The target is an archaeal flavodoxin-like domain-containing protein.

Target sequence: MIIELYHASRFGNGQRVAEEFKKVMEKRGHVVNLHHIKNSRPKSIAPADLYVFGSPTRIGRPIGSMRRFLKKIDLPEGTRYAVFATHGEAVPDKKTGKRPTEEEMARWRRTIPEIDAILKGKGMVKVAAMMFFVSGVNLRGTLVEGWERRVEDFASLIAQSSSQ

Starting minibinder: PSEYDAMNRSGKFGYLFGAATILLNKGLGTHAEMAELEDLDDQAEIVNLDGSLSQAEKDRRAGVIYAKMIATIDEIIRNAQ

Predicted complex (target, then binder):
Amino acid sequence: MIIELYHASRFGNGQRVAEEFKKVMEKRGHVVNLHHIKNSRPKSIAPADLYVFGSPTRIGRPIGSMRRFLKKIDLPEGTRYAVFATHGEAVPDKKTGKRPTEEEMARWRRTIPEIDAILKGKGMVKVAAMMFFVSGVNLRGTLVEGWERRVEDFASLIAQSSSQ
Amino acid sequence: PSEYDAMNRSGKFGYLFGAATILLNKGLGTHAEMAELEDLDDQAEIVNLDGSLSQAEKDRRAGVIYAKMIATIDEIIRNAQ
Repeated sequence: MIIELYHASRFGNGQRVAEEFKKVMEKRGHVVNLHHIKNSRPKSIAPADLYVFGSPTRIGRPIGSMRRFLKKIDLPEGTRYAVFATHGEAVPDKKTGKRPTEEEMARWRRTIPEIDAILKGKGMVKVAAMMFFVSGVNLRGTLVEGWERRVEDFASLIAQSSSQ
Repeated sequence: PSEYDAMNRSGKFGYLFGAATILLNKGLGTHAEMAELEDLDDQAEIVNLDGSLSQAEKDRRAGVIYAKMIATIDEIIRNAQ
């Protein structure tokens, strides 16, 4: 497959995920071209077999520049996409030590659902999604241990969605 | 607080983003409140990066946005007590 990946990494973590994804998928016999949306024109994106979009999460949502980019793209109905997000990991409450439940966190982790709403509204077809967690505040930390395995899992989800 | 009031536009932007992030990580606020905070944060970034605006105009526009963020943050904290 020819895969065009567009990301909006600010602090390098999304870029690291994209670079590892490229490495993993090329080892599997695909071509992956990486783009940062700041250097890309949404009306001129190259044809591909699969598009991958990666966004930092800011206050639970895809960052505004990614939302604006995706609203402007013009791709045929039925075009396939996969999506990943970088998100700060949950921190325990300082007083109780309690972490939010998975259900509570899902209410505030809207990056992937909001990207899906935009792209499905354009008639695109979701293939896979993956969340990557970052230590520290403001996504300035490092990817949480195990992230390379999550990239392998993401690649496998994409492969499974291909009808044999 | 008076320390916040002494911050410049960029310092206030970072402080409010940090406060909103803490609330999110604690699972506080409704979906609508947290979506509003993100929308205001994005609007503030657009203003702060707009090369066509004078510093005074950026300060004025950002000040309106920051006041709305503070009001929403305060309400979320109040409801969590």

All structures and binding effects here are computed, and would need confirming by experiment.

The first mutant is G29T/H31F. The binder's G29 sits in a loop and grazes target W108, while H31, on helix 3, rests against target R107 and W108. The change seems to hurt predicted binding badly. The model cannot place this mutant reliably, so there are no new contacts to read. The loop may need glycine's flexibility, or phenylalanine may suit the site poorly, but the two swaps can't be separated. The starting design remains the current lead.

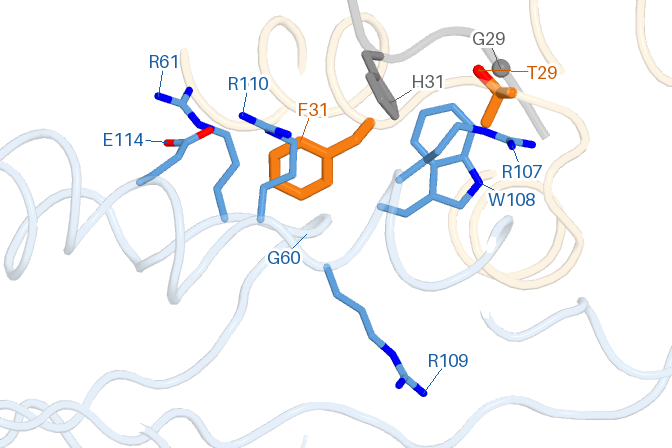
G29T/H31F laid onto the earlier design's pose, with old side chains in gray, new ones in orange and target residues, including R107 and W108, in blue. These views use one predicted model apiece and draw its polar contacts as dashes; the text goes by what most predictions agree on, which may be fewer bonds.

E38D shortens a helix 3 glutamate that lies against target I59 and R61 and forms salt bridges with R61 and R67. After E38D, the predicted affinity for the target is lower, and no trustworthy bound structure emerges. Aspartate keeps the charge but loses a methylene, which suggests that reach matters here and a negative charge alone is not enough.

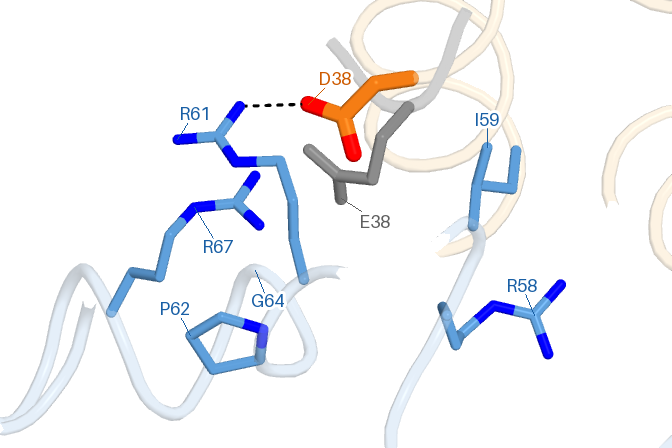
E38D with target I59, R61 and R67.

N25R replaces a helix 2 asparagine that has no lasting contact with the target. Per the model, N25R probably boosts affinity a great deal. The arginine hydrogen bonds to the backbone of target G88 and E89 and lies against W108. Its length likely lets it reach backbone carbonyls that asparagine cannot, and arginine generally sits well on a tryptophan ring. Elsewhere, binder F13 picks up target R10. This mutant becomes the current lead.

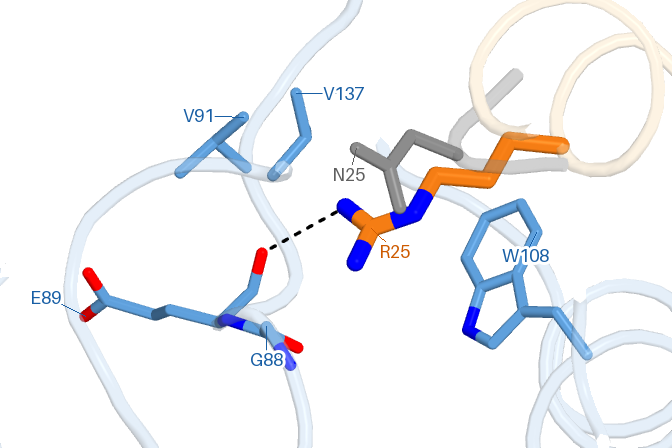
N25R with target G88, E89 and W108.

Next door, L24Y changes a leucine nestled against target I59, R107 and W108. Binding-wise, the L24Y variant is predicted to be impaired. The tyrosine keeps I59 and W108, reaches G60, and hydrogen bonds to target H87 and the W108 backbone, while binder F13 loses target R10. These contacts don't readily explain the drop, though a rigid, polar ring may fit this greasy spot less comfortably. Leucine stays.

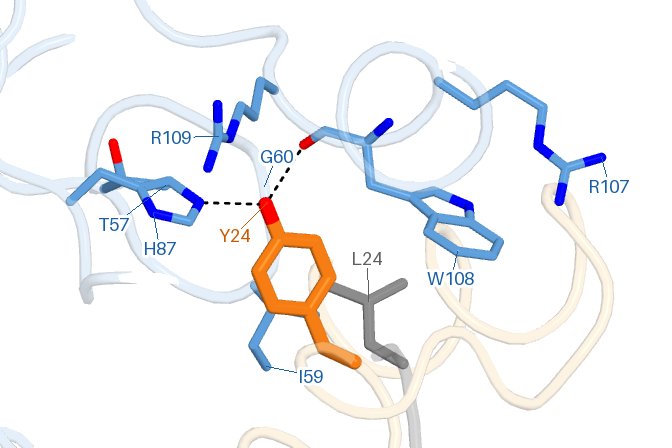
L24Y with target I59, H87 and W108.

T21Y/E45D alters both contact helices. T21, on helix 2, only brushes target I59 and V137, and E45, on helix 3, pairs with target R10. The change seems to hurt considerably in the prediction. Y21 reaches target V91 and W108, and D45 engages R10, I63, S65 and R68. However, the binder shifts, its F17 leaves target I59 and N138, and its R25 loses the bond to G88. The new contacts may come at the expense of better ones, with either swap responsible.

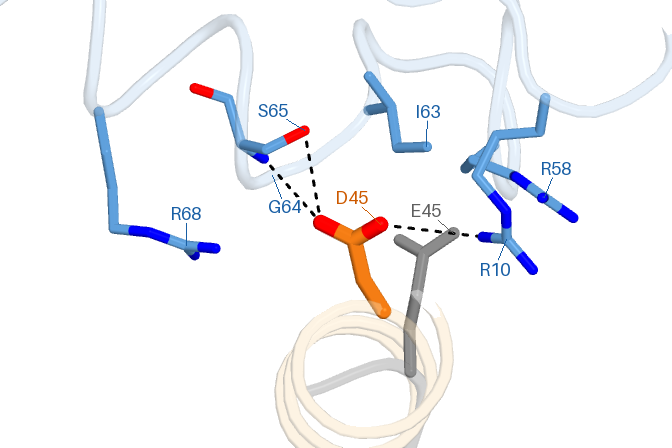
E45D with target R10, S65 and R68.

In F17D/L37S, the helix 2 phenylalanine starts out against target R58, I59, N138 and L139, and the helix 3 leucine just skims I59. After these swaps, computed affinity is much lower, and the model settles on no dependable binding mode. A carboxylate near I59 and L139 could be costly to bury, or losing L37 could loosen the binder's own fold.

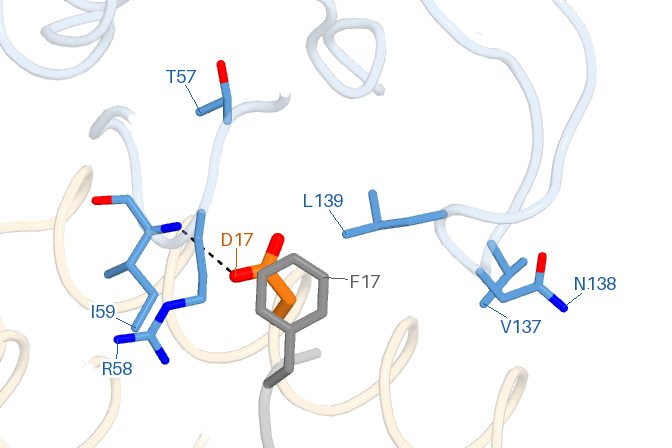
F17D with target R58, I59, N138 and L139.

R25E/D41S reverses the charge of the arginine that holds target G88, E89 and W108, and removes a helix 3 aspartate that pairs with target R58 and touches I59. Per the model, this probably lowers affinity sharply. E25 still meets W108 but makes no backbone hydrogen bonds, S41 hardly reaches the target, and the binder moves. Glutamate cannot donate to carbonyls as arginine does, which is a plausible cause, although the lost salt bridge may contribute.

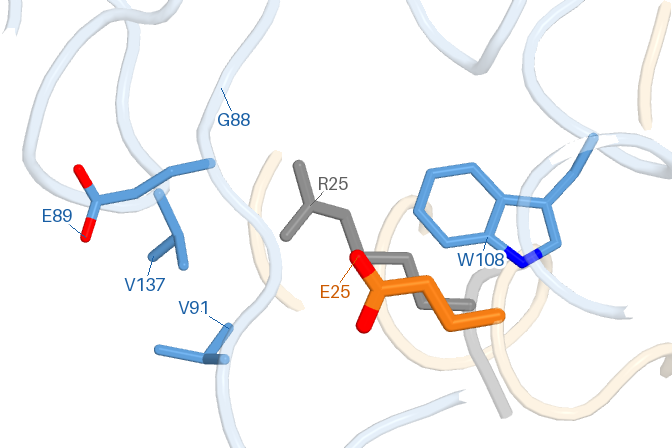
R25E with target G88, E89 and W108.

F17Q/D41Q puts glutamine in place of both the ring on target R58, I59, N138 and L139 and the aspartate paired with R58. Binding-wise, the variant is predicted to be essentially unchanged. Q17 only grazes R58, while Q41 lies along R58 and I59. The binder repositions, with its R25 trading the G88 and E89 bonds for target E104 and R107. New contacts may offset the losses, and neither old side chain looks indispensable. The current lead still carries only N25R.

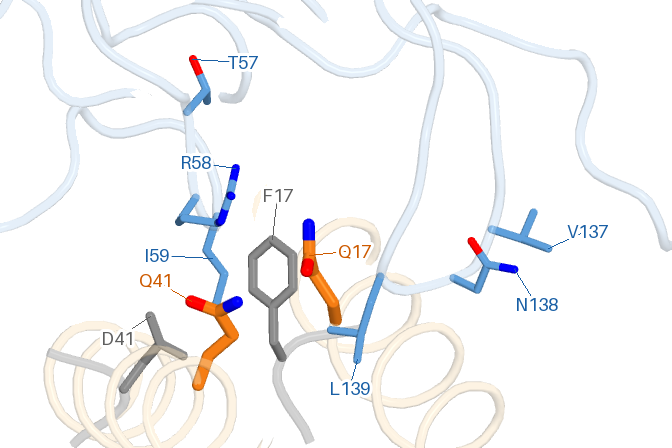
F17Q/D41Q with target R58, I59 and N138.

G14D/E38Q changes a helix 2 glycine with no regular target partner, along with the glutamate that bridges to target R61 and R67. The change seems to help predicted binding greatly. D14 forms salt bridges with target R10, R58 and R140 and touches F11. Q38 gives up its salt bridges but stays against I59 and R61 and hydrogen bonds to the I59 backbone. Binder S10 and F13 also gain hydrogen bonds, to target R10 and R58 respectively.

An acid should suit that arginine cluster, and glutamine preserves the reach that E38D lacks, though this mutant alone can't divide the credit. Both swaps join N25R in the current lead.

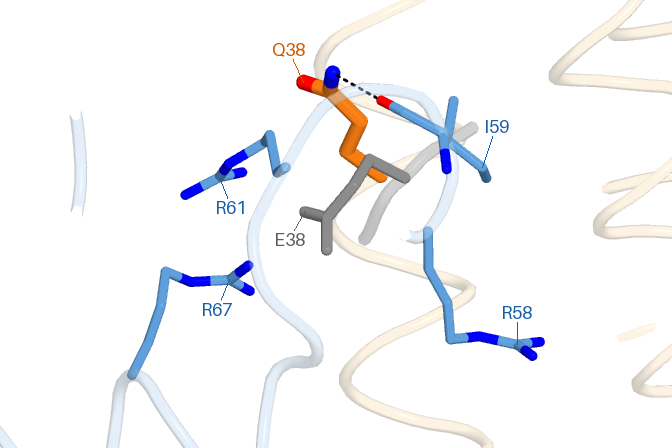
E38Q with target I59, R61 and R67.

D14L replaces the aspartate among target R10, R58 and R140 with a similarly shaped, nonpolar residue. After D14L, the modelled affinity is lower. Leucine touches target F11, N138 and R140, but the salt bridges are gone, as are the hydrogen bonds from binder S10 and F13. As a single swap, this is good evidence that the carboxylate contributes.

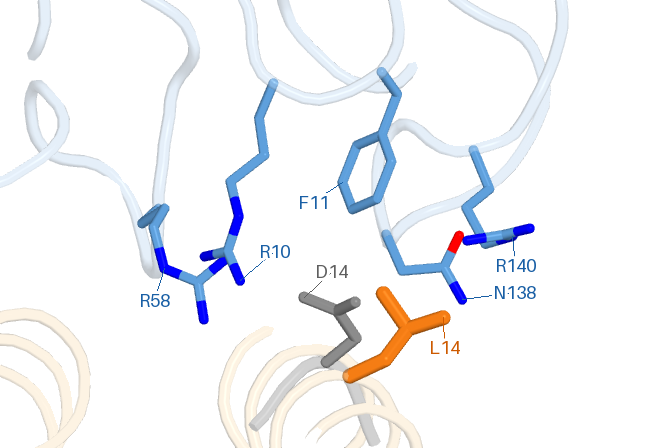
D14L with target R10, F11, R58 and R140.

F17I/G18S changes neighbours on helix 2. In the current lead, F17 covers target T57, R58, N138 and L139, and G18 lightly touches V137 and N138. Per the model, the pair probably lowers affinity substantially. I17 contacts only I59, S18 adds nothing new, and binder S10 and D14 lose their bonds to target R10. Isoleucine's branching or the added side chain at 18 might unseat this stretch of helix, but neither is tested alone.

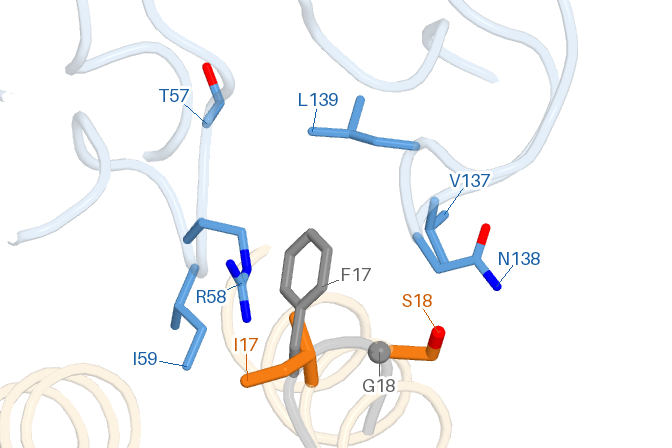
F17I/G18S with target I59, V137 and N138.

D14Y puts an aromatic residue where the aspartate bridges target R10, R58 and R140. Binding-wise, the D14Y variant is expected to be impaired. Tyrosine finds only target L139, and binder S10 and F13 lose their hold on R10 and R58. As with leucine, a bulkier neutral side chain appears to be a poor substitute for an acid, so D14 stays.

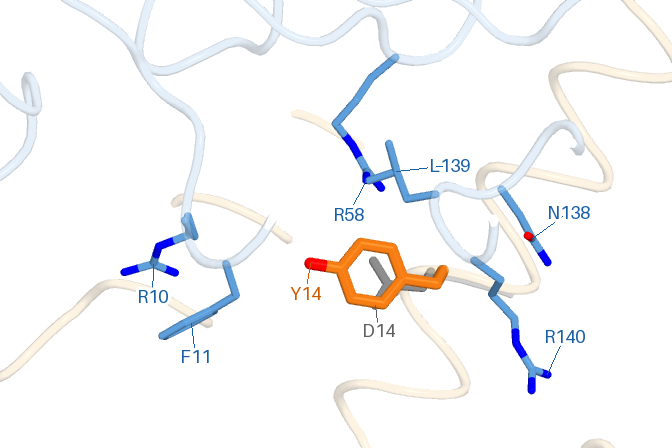
D14Y with target R10, R58, L139 and R140.

P1S/F17A changes the binder's first residue, which makes no consistent target contact, and removes the ring lying on target T57, R58, N138 and L139. The change seems to help predicted binding. S1 remains uninvolved, A17 sits against target I59, and binder T21 gains a hydrogen bond to the I59 backbone. A small, helix-friendly residue may let helix 2 settle more snugly. Location makes F17A the likelier contributor, though it isn't isolated. Both swaps go into the current lead.

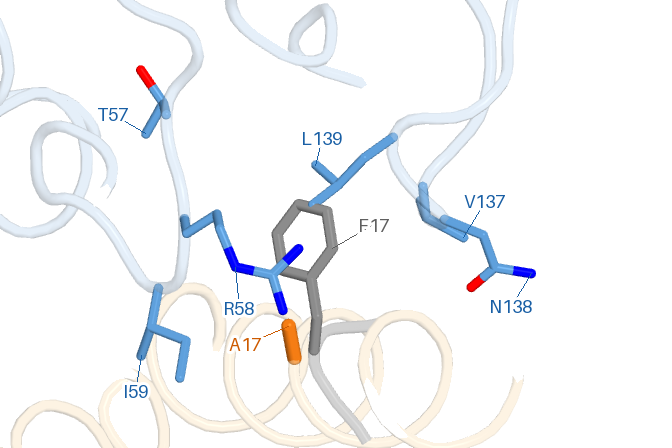
F17A with target R58, I59, N138 and L139.

A20L enlarges a helix 2 alanine that rests on target I59. After A20L, the predicted affinity is far lower. Leucine still touches I59, but the binder is displaced, losing the bonds from its S10 and D14 to target R10 and from its F13 to R58. There is probably no room for the extra bulk, so the polar contacts farther along the helix suffer.

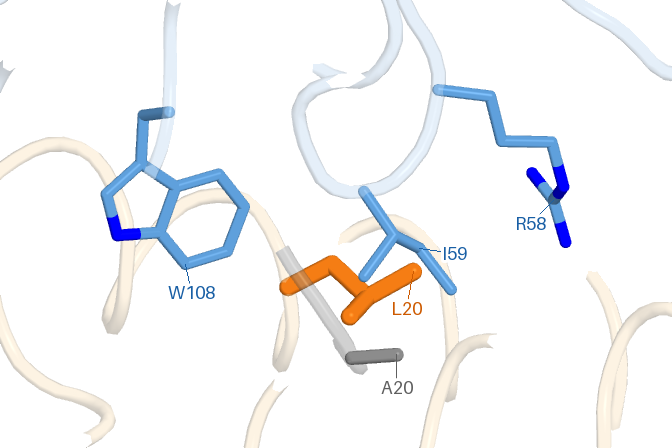
A20L with target R58, I59 and W108.

A17W puts a large ring system in place of the other alanine on target I59. Per the model, A17W probably lowers affinity. Tryptophan spreads over target F11, R58, N138 and L139, but binder D14 loses its salt bridge to R58, and the S10 and F13 hydrogen bonds disappear. The extra surface apparently fails to repay the disturbance to that network.

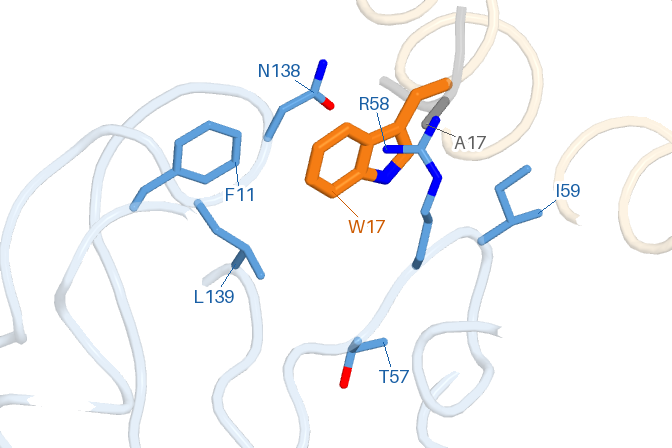
A17W with target F11, R58, N138 and L139.

The best design overall is P1S/G14D/F17A/N25R/E38Q, which is predicted to bind far better than the starting minibinder.

Its sequence: SSEYDAMNRSGKFDYLAGAATILLRKGLGTHAEMAELQDLDDQAEIVNLDGSLSQAEKDRRAGVIYAKMIATIDEIIRNAQ

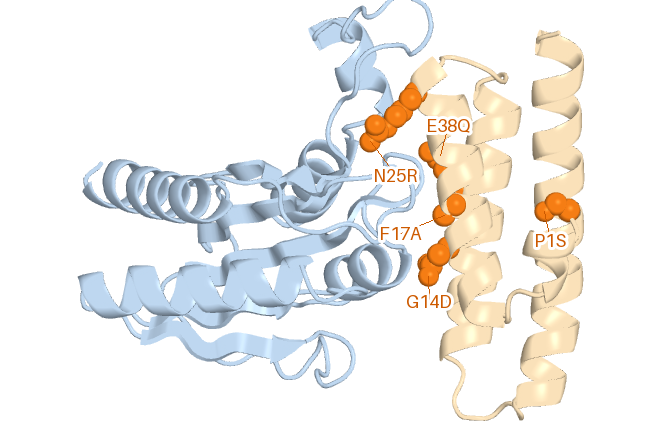
The whole final complex, with the target in pale blue, the binder in pale orange and side chains that differ from the start as orange spheres.

For this target, the predictions favor a close nonpolar fit around I59 with polar anchors on either side. On binder helix 2, that means alanines at 17 and 20, a threonine at 21 to bond with the I59 backbone, and a leucine at 24 spanning I59 and W108. One anchor is an aspartate at 14 facing target R10, R58 and R140, supported by binder S10 and F13. The other is an arginine at 25, reaching the target's G88 and E89 backbone beside W108.

On helix 3, the favored design has a glutamine at 38, long enough to meet target I59 and R61, and acids at 41, 42 and 45 opposite target R58, R67 and R68, although those acids are not tested individually. The predictions argue against extra bulk at 20 or 24, tryptophan at 17, a hydrophobic or aromatic residue at 14, and shortening 38 to aspartate. Larger side chains often add contacts here, yet are predicted to bind less well when the existing ones slip.